Researcher: The surface this nanobody covers on Sphingomonas CutA, a divalent-cation tolerance protein, spans two helices, nearby loops and part of a sheet.

The target sequence is MATIALVHVTFADAAEAERIGSTMIAERLAACVAIHPPCRSIYRWAGKVERGQEVPATFKTAGMRAERLRAAILRLHSFELPVIETVIAEVDAAVERWVGEAIS

The starting nanobody is QVQLQESGGGLVQAGGSLRLSCAASGSNAHIRLMGWYRQAPGKQREFVAISTNGYKEFAGSVKGRFTISRDNAKNTVYLQMNSLEPEDTAVYYCNVQIGRRSYWGQGTQVTVSA

In silico complex, binder last:
């Protein structure tokens, strides 16, 4: 059984998602990034319920690279407290190999 | 209400320099991210430079020619553009992110003549 890491994060807008997404690929911290359509967000911050729009993105990388990817995204992210989530996913061996080659 | 005021654009010959500035007003909140994007005619808006929390990032096409700096007391970010090329001709937009919101300036035209 082969696995990779999925790293989920939302960004303030599409421009930020493109910038950080492109950088993570160029630095070989992720094999790819899917930048999703904007979503509505509802959240509590500083004692208030806020409403806005965010752009979700999913990076694919190796399990052993996921912490470095998370740290790099965190360093570049505009939010004071970005929620960056890592999920381990089962994939075909060919996919795991491709991911490993892309980040080598 | 957050307001962004860009300045410093204009016409310059290739090889010349310009300094853009962008001042943010209307918020007491700490501004983590300030930077610039640009849009040439018929092209998509593209990343140029960003400054966030001690880290700076540049588009590959401008590395070594452009620098970015901030004056946090004035909530102002500067883009120093050296060795300008005709391909740098674009409207330059200031981008500021406060909390979870992104704000954009009106844009300032930079034109580099051959």
């Amino acid at each position: 059984m082969a696995t990779i890491a999925l790293v989920h994060v939302t960004f303030a807008d599409a421009a930020e998602a493109e910038r950080i997404g492109s950088t993570m690929i160029a630095e070989r911290l992720a094999a790819c990034v899917a930048i999703h359509p904007p979503c509505r967000s509802i959240y509590r911050w500083a004692g208030k319920v806020e409403r806005g729009q965010e752009v979700p993105a999913t990076f694919k990388t190796a399990g052993m690279r996921a912490e470095r990817l998370r740290a790099a995204i965190l360093r570049l992210h505009s939010f004071e407290l970005p929620v960056i989530e890592t999920v381990i996913a089962e994939v075909d061996a060919a996919v795991e190999r491709w991911v490993g080659e892309a980040i080598s | 209400q957050v307001q962004l005021q860009e300045s410093g654009g204009g016409l310059v010959q290739a090889g010349g320099s310009l300094r853009l500035s962008c001042a943010a007003s209307g918020s007491n909140a700490h501004i983590r991210l300030m930077g610039w994007y640009r849009q040439a005619p018929g092209k998509q808006r593209e990343f140029v430079a960003i400054s966030t929390n001690g880290y700076k990032e540049f588009a590959g096409s401008v590395k070594g020619r452009f620098t970015i700096s901030r004056d946090n007391a004035k909530n102002t970010v500067y883009l120093q553009m050296n060795s300008l090329e005709p391909e740098d001709t674009a409207v330059y937009y200031c981008n500021v992110q406060i909390g979870r919101r992104s704000y954009w300036g009106q844009g300032t035209q930079v034109t580099v003549s051959a």

How do they meet?

Modeller: Every structure and binding effect here comes from computation, with nothing measured. Numbering runs sequentially along each chain, without an antibody scheme. The nanobody's CDR1 lies against the target's H77–L81 loop, its CDR2 and framework cover the helices, and its CDR3 reaches from target D13 to Y43 and E54.

Researcher: With the start as the current lead, what does Y55H in CDR2 do?

Modeller: It is predicted to be tolerated, and the lead stays as it is. Tyrosine rests against target R75 and L76, whereas histidine only grazes L76. Binder E57 gains contact with L76, which may compensate.

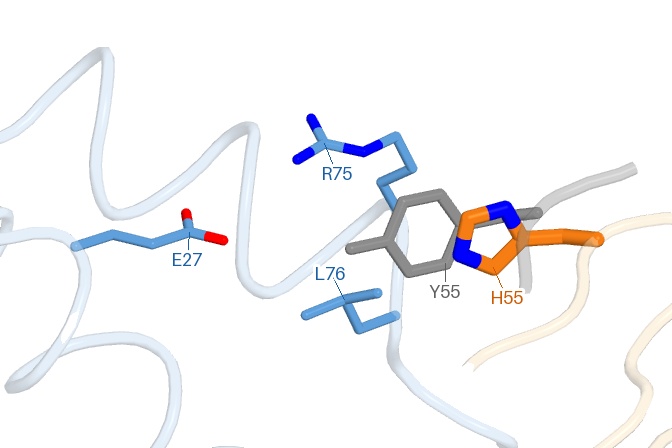
Y55H is shown with the old side chain gray, the new one orange, and target E27, R75 and L76 blue. Each close-up shows one of several predicted models, with close polar atoms joined by dashes; the discussion ignores those that don't recur across predictions.

Researcher: What about R32Q+I50Q?

Modeller: Predicted affinity falls sharply. In the lead, CDR1's R32 hydrogen-bonds to the backbone of target H77, S78 and F79 and lies against F79 and E80, while CDR2's I50 touches target R19. The mutant cannot be placed reliably. Glutamine may lack arginine's reach, but either substitution could be responsible.

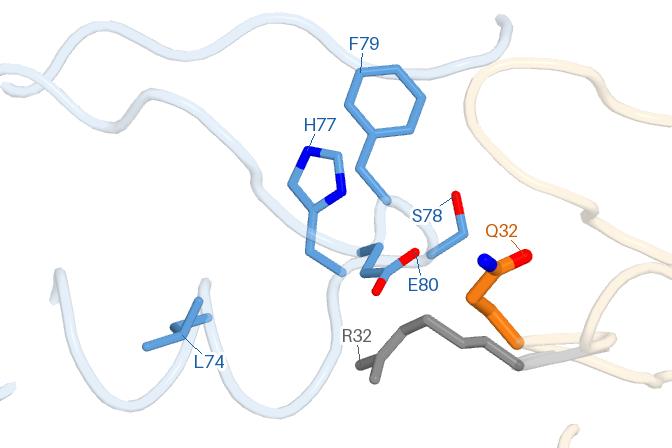
R32Q is overlaid on the lead's pose beside target H77, S78, F79 and E80.

Researcher: And R32Y+Q97H?

Modeller: This pair is expected to reduce affinity. It replaces both the loop-binding arginine and CDR3's Q97, which hydrogen-bonds to target S78. No dependable pose emerges, so it is only an inference that the rigid rings cannot reproduce those bonds.

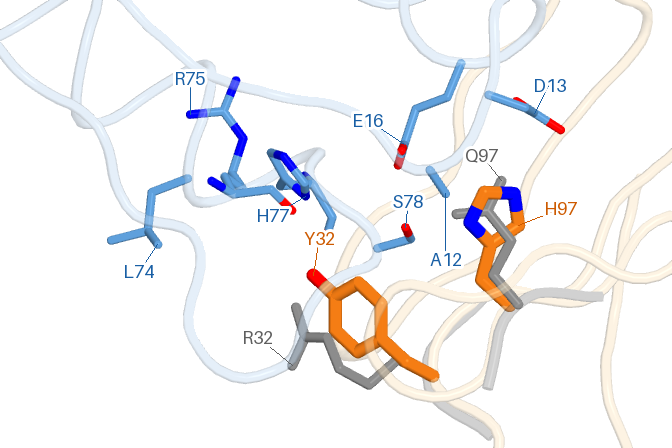
R32Y+Q97H is superimposed on the lead's pose near target A12, D13, H77 and S78.

Researcher: How does S102R in CDR3 fare?

Modeller: The modelled interaction gets much weaker. Serine sits against target D13 and hydrogen-bonds to it. Arginine might seem a natural partner for aspartate, but the mutant's placement is uncertain, and the likely lesson is that fit matters more here than opposite charge.

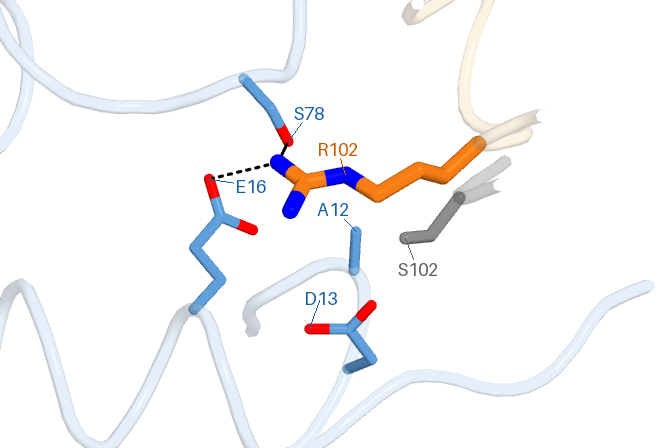
S102R appears with target A12, D13, E16 and S78.

Researcher: What happens with I50D+R100L?

Modeller: It is predicted to diminish binding greatly. CDR3's R100 lies against target Y43 and F79, forms a salt bridge with E54 and hydrogen-bonds to the L81 backbone. A leucine side chain can make neither polar link. Aspartate at binder position 50 could in principle pair with target R19, but there is no trustworthy pose to support that.

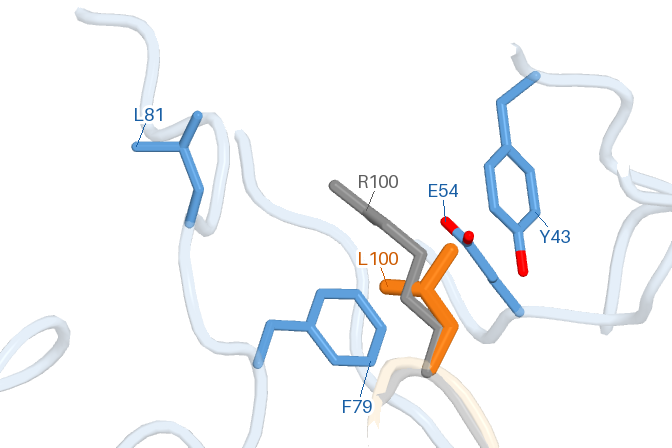
R100L is laid onto the lead's pose among target Y43, E54, F79 and L81.

Researcher: And R100M alone?

Modeller: That is predicted to be severely damaging, with no settled binding mode. Methionine is long and flexible but lacks arginine's charged, hydrogen-bonding tip. This suggests that covering target Y43 and F79 is insufficient without the links to E54 and L81.

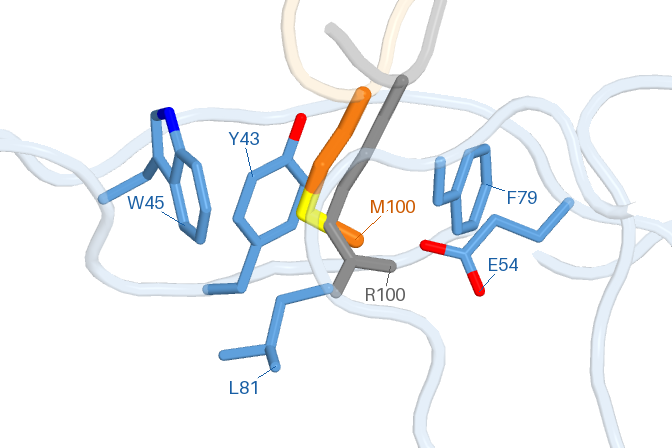
R100M is drawn with target Y43, W45, E54, F79 and L81.

Researcher: What does I50Y do?

Modeller: Predicted affinity falls steeply. Isoleucine offers a compact nonpolar surface to target R19. The larger tyrosine may crowd that helix, although the mutant's geometry is too uncertain to show a clash.

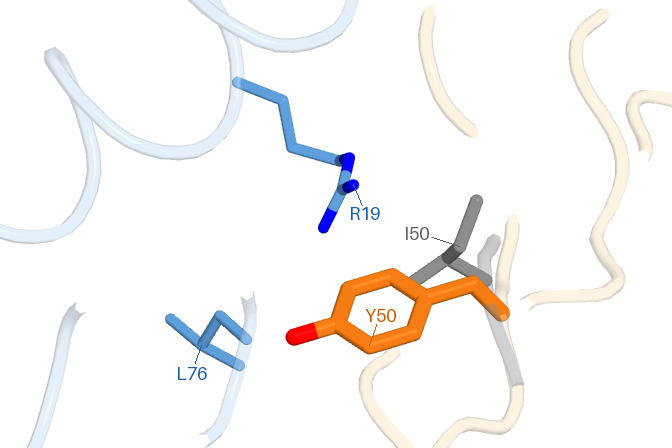
I50Y is shown beside target R19 and L76.

Researcher: How about R32A+G99Y?

Modeller: The pair is expected to reduce affinity greatly. Alanine cannot make arginine's bonds to the target loop, and tyrosine adds bulk where CDR3's glycine just brushes target S78 and F79. The mutant has no reliable pose, and the two effects cannot be separated.

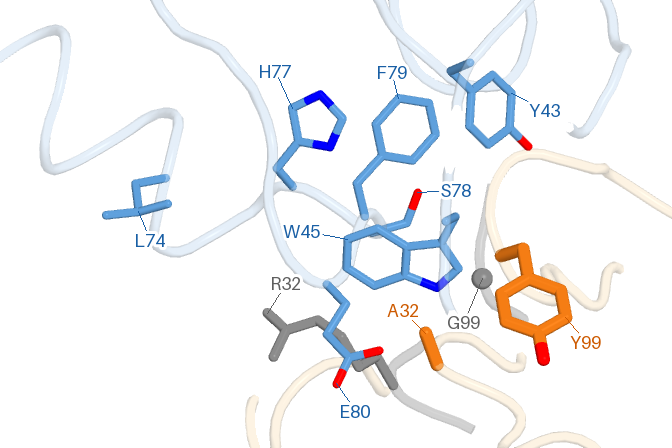
R32A+G99Y appears with target Y43, W45 and H77 through E80.

Researcher: And I50V+R100S?

Modeller: The modelled interaction gets far weaker, leaving the new contacts unclear. Valine trims the side chain facing target R19, and serine is too short to span target E54 and L81. Judging from R100M, losing the arginine could suffice, so valine's own effect is unknown.

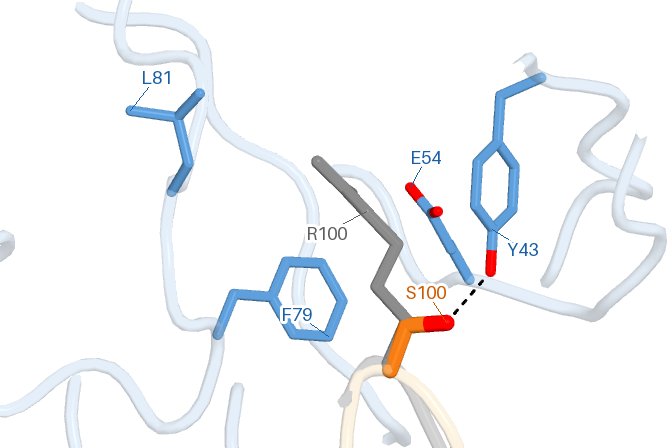
R100S is pictured among target Y43, E54, F79 and L81.

Researcher: What about T52Y in CDR2?

Modeller: It is predicted to be highly damaging. Threonine only skims target R75, L76 and H77. Tyrosine yields no convincing arrangement, perhaps because the space at this helix end is too small for a ring.

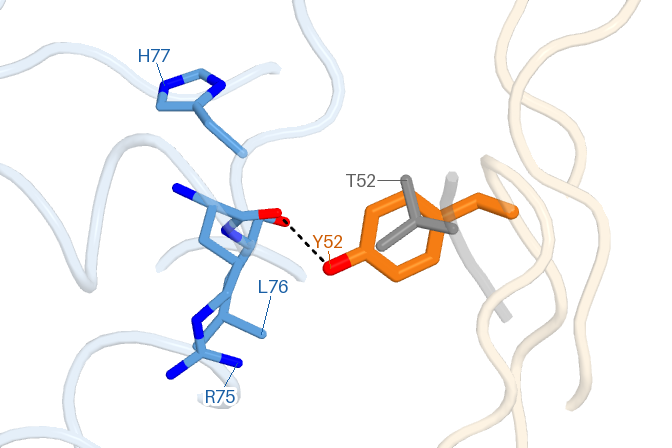
T52Y is drawn next to target R75, L76 and H77.

Researcher: What happens with T52V+E57Q?

Modeller: This is predicted to boost binding greatly, and the mutant becomes the current lead. Valine, similar to threonine in size but nonpolar, settles against target L76. In CDR2, E57 has a salt bridge with target R19 and a hydrogen bond to T23; its replacement Q57 hydrogen-bonds to both and lies against R19 and L76. Closer packing with polar links retained may explain the gain, though neither substitution can take sole credit.

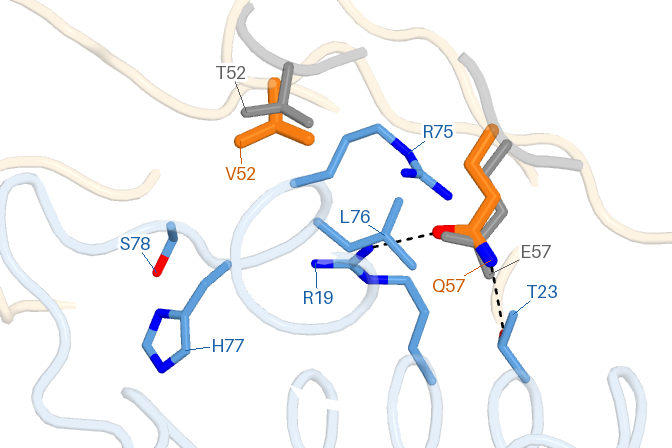
T52V+E57Q is shown with target R19, T23 and R75 through S78.

Researcher: On that lead, what does N53Y+R100Y do?

Modeller: Predicted affinity falls a long way. CDR2's N53 has only a glancing contact with target R75, and neither new tyrosine can be located with confidence. A ring at binder position 100 might suit target Y43 and F79, but it cannot form the E54 salt bridge. N53Y may also contribute.

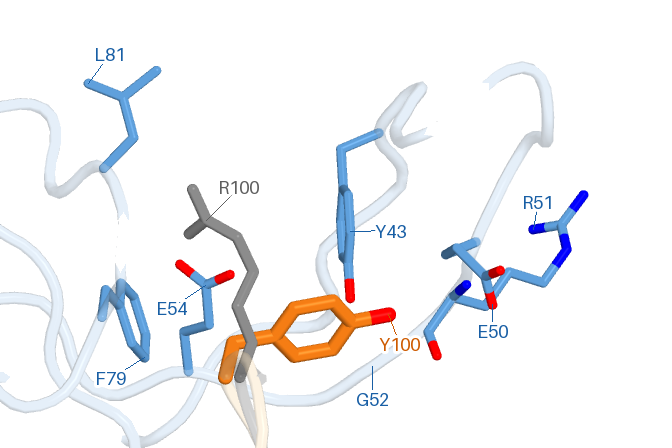
R100Y is overlaid on the lead's pose near target Y43, E54, F79 and L81.

Researcher: And Y55E?

Modeller: Predicted affinity is about unchanged, so the lead keeps its tyrosine. Glutamate still rests against target R75, without a salt bridge, and loses the L76 contact. Together with Y55H, this suggests a permissive position.

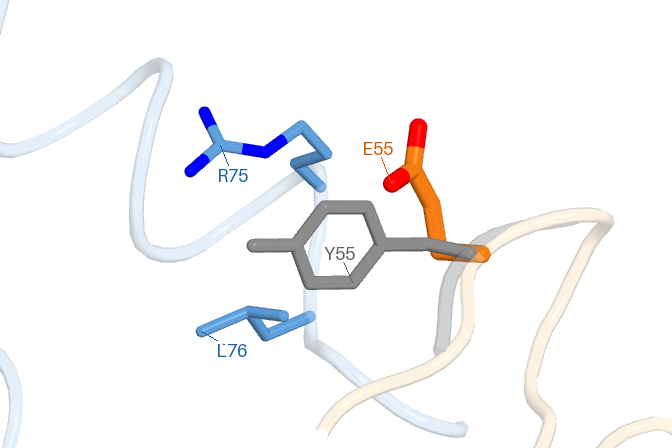
Y55E appears beside target R75 and L76.

Researcher: How does Q57I+G99M fare?

Modeller: It is predicted to diminish binding sharply. Isoleucine keeps contact with target L76 but loses glutamine's hydrogen bonds to R19 and T23. Methionine finds no stable partner, whereas glycine grazes target S78 and F79. The lost bonds are a plausible cause, as is a change in CDR3 shape without glycine.

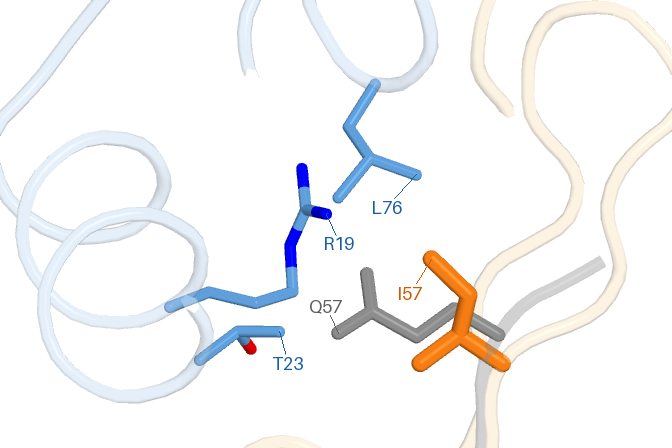
Q57I is pictured with target R19, T23 and L76.

Researcher: What about V52E+G99Q?

Modeller: The modelled interaction gets much weaker, and no clear pose remains. Glutamate brings charge to where valine meets the nonpolar target L76, which is probably unfavorable. The CDR3 glycine is also replaced, so the cause is ambiguous.

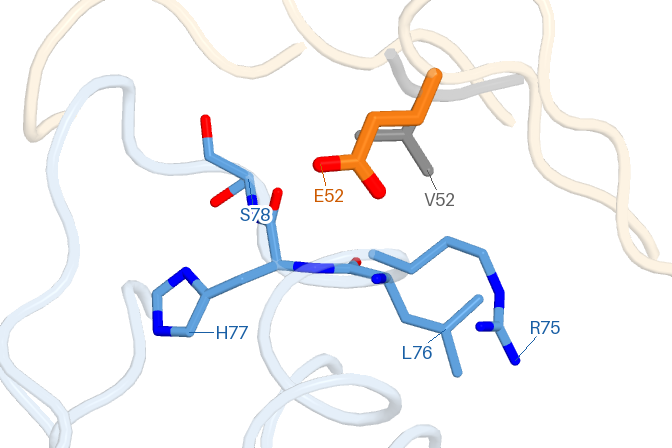
V52E is superimposed on the lead's pose beside target R75, L76, H77 and S78.

Researcher: And Q97I?

Modeller: It is expected to enhance affinity, and this mutant becomes the current lead. Isoleucine gives up glutamine's hydrogen bond to target S78 but stays against that residue and adds contact with A12. The nonpolar fit against alanine apparently outweighs the lost bond.

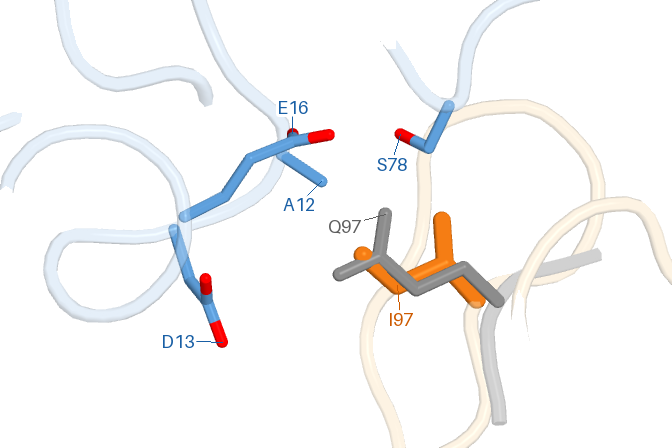
Q97I is drawn with target A12, D13, E16 and S78.

Researcher: Which design comes out best overall?

Modeller: The one carrying T52V+E57Q+Q97I, which has a confidently modelled interface and far stronger predicted binding than the start.

Its sequence is QVQLQESGGGLVQAGGSLRLSCAASGSNAHIRLMGWYRQAPGKQREFVAISVNGYKQFAGSVKGRFTISRDNAKNTVYLQMNSLEPEDTAVYYCNVIIGRRSYWGQGTQVTVSA

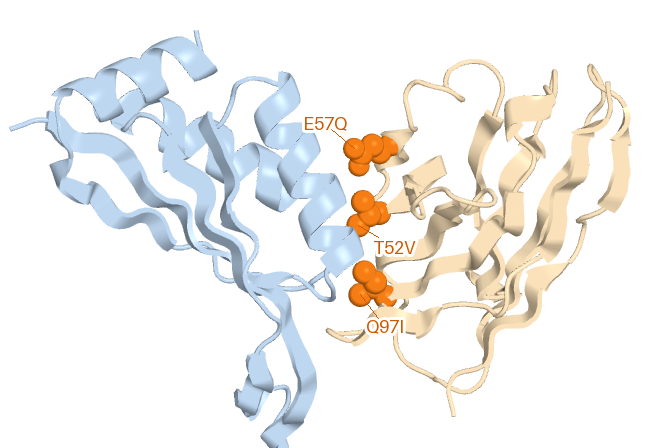
The whole final complex shows the target in pale blue and the binder in pale orange, with T52V, E57Q and Q97I as orange spheres.

Researcher: So what does this target want from a binder?

Modeller: The predictions favor arginine at binder position 100, linking target Y43, E54, F79 and L81, and probably at 32, bonding to the loop backbone, although R32 is never replaced alone. They favor compact nonpolar side chains at binder 50, 52 and 97, against target R19, L76 and A12 respectively. Neutral hydrogen-bonding residues suit the polar spots: binder Q57 for target R19 and T23, and binder S102 for target D13. The framework's Y37, F47 and W104 complete the cover around target A15 and R19, while binder position 55 allows some variety.

They disfavor losing the binder's R100, putting tyrosine at 50 or 52, and putting arginine at 102. On evidence from paired substitutions only, they also argue against negative charge at 52, a nonpolar residue at 57, and replacing G99.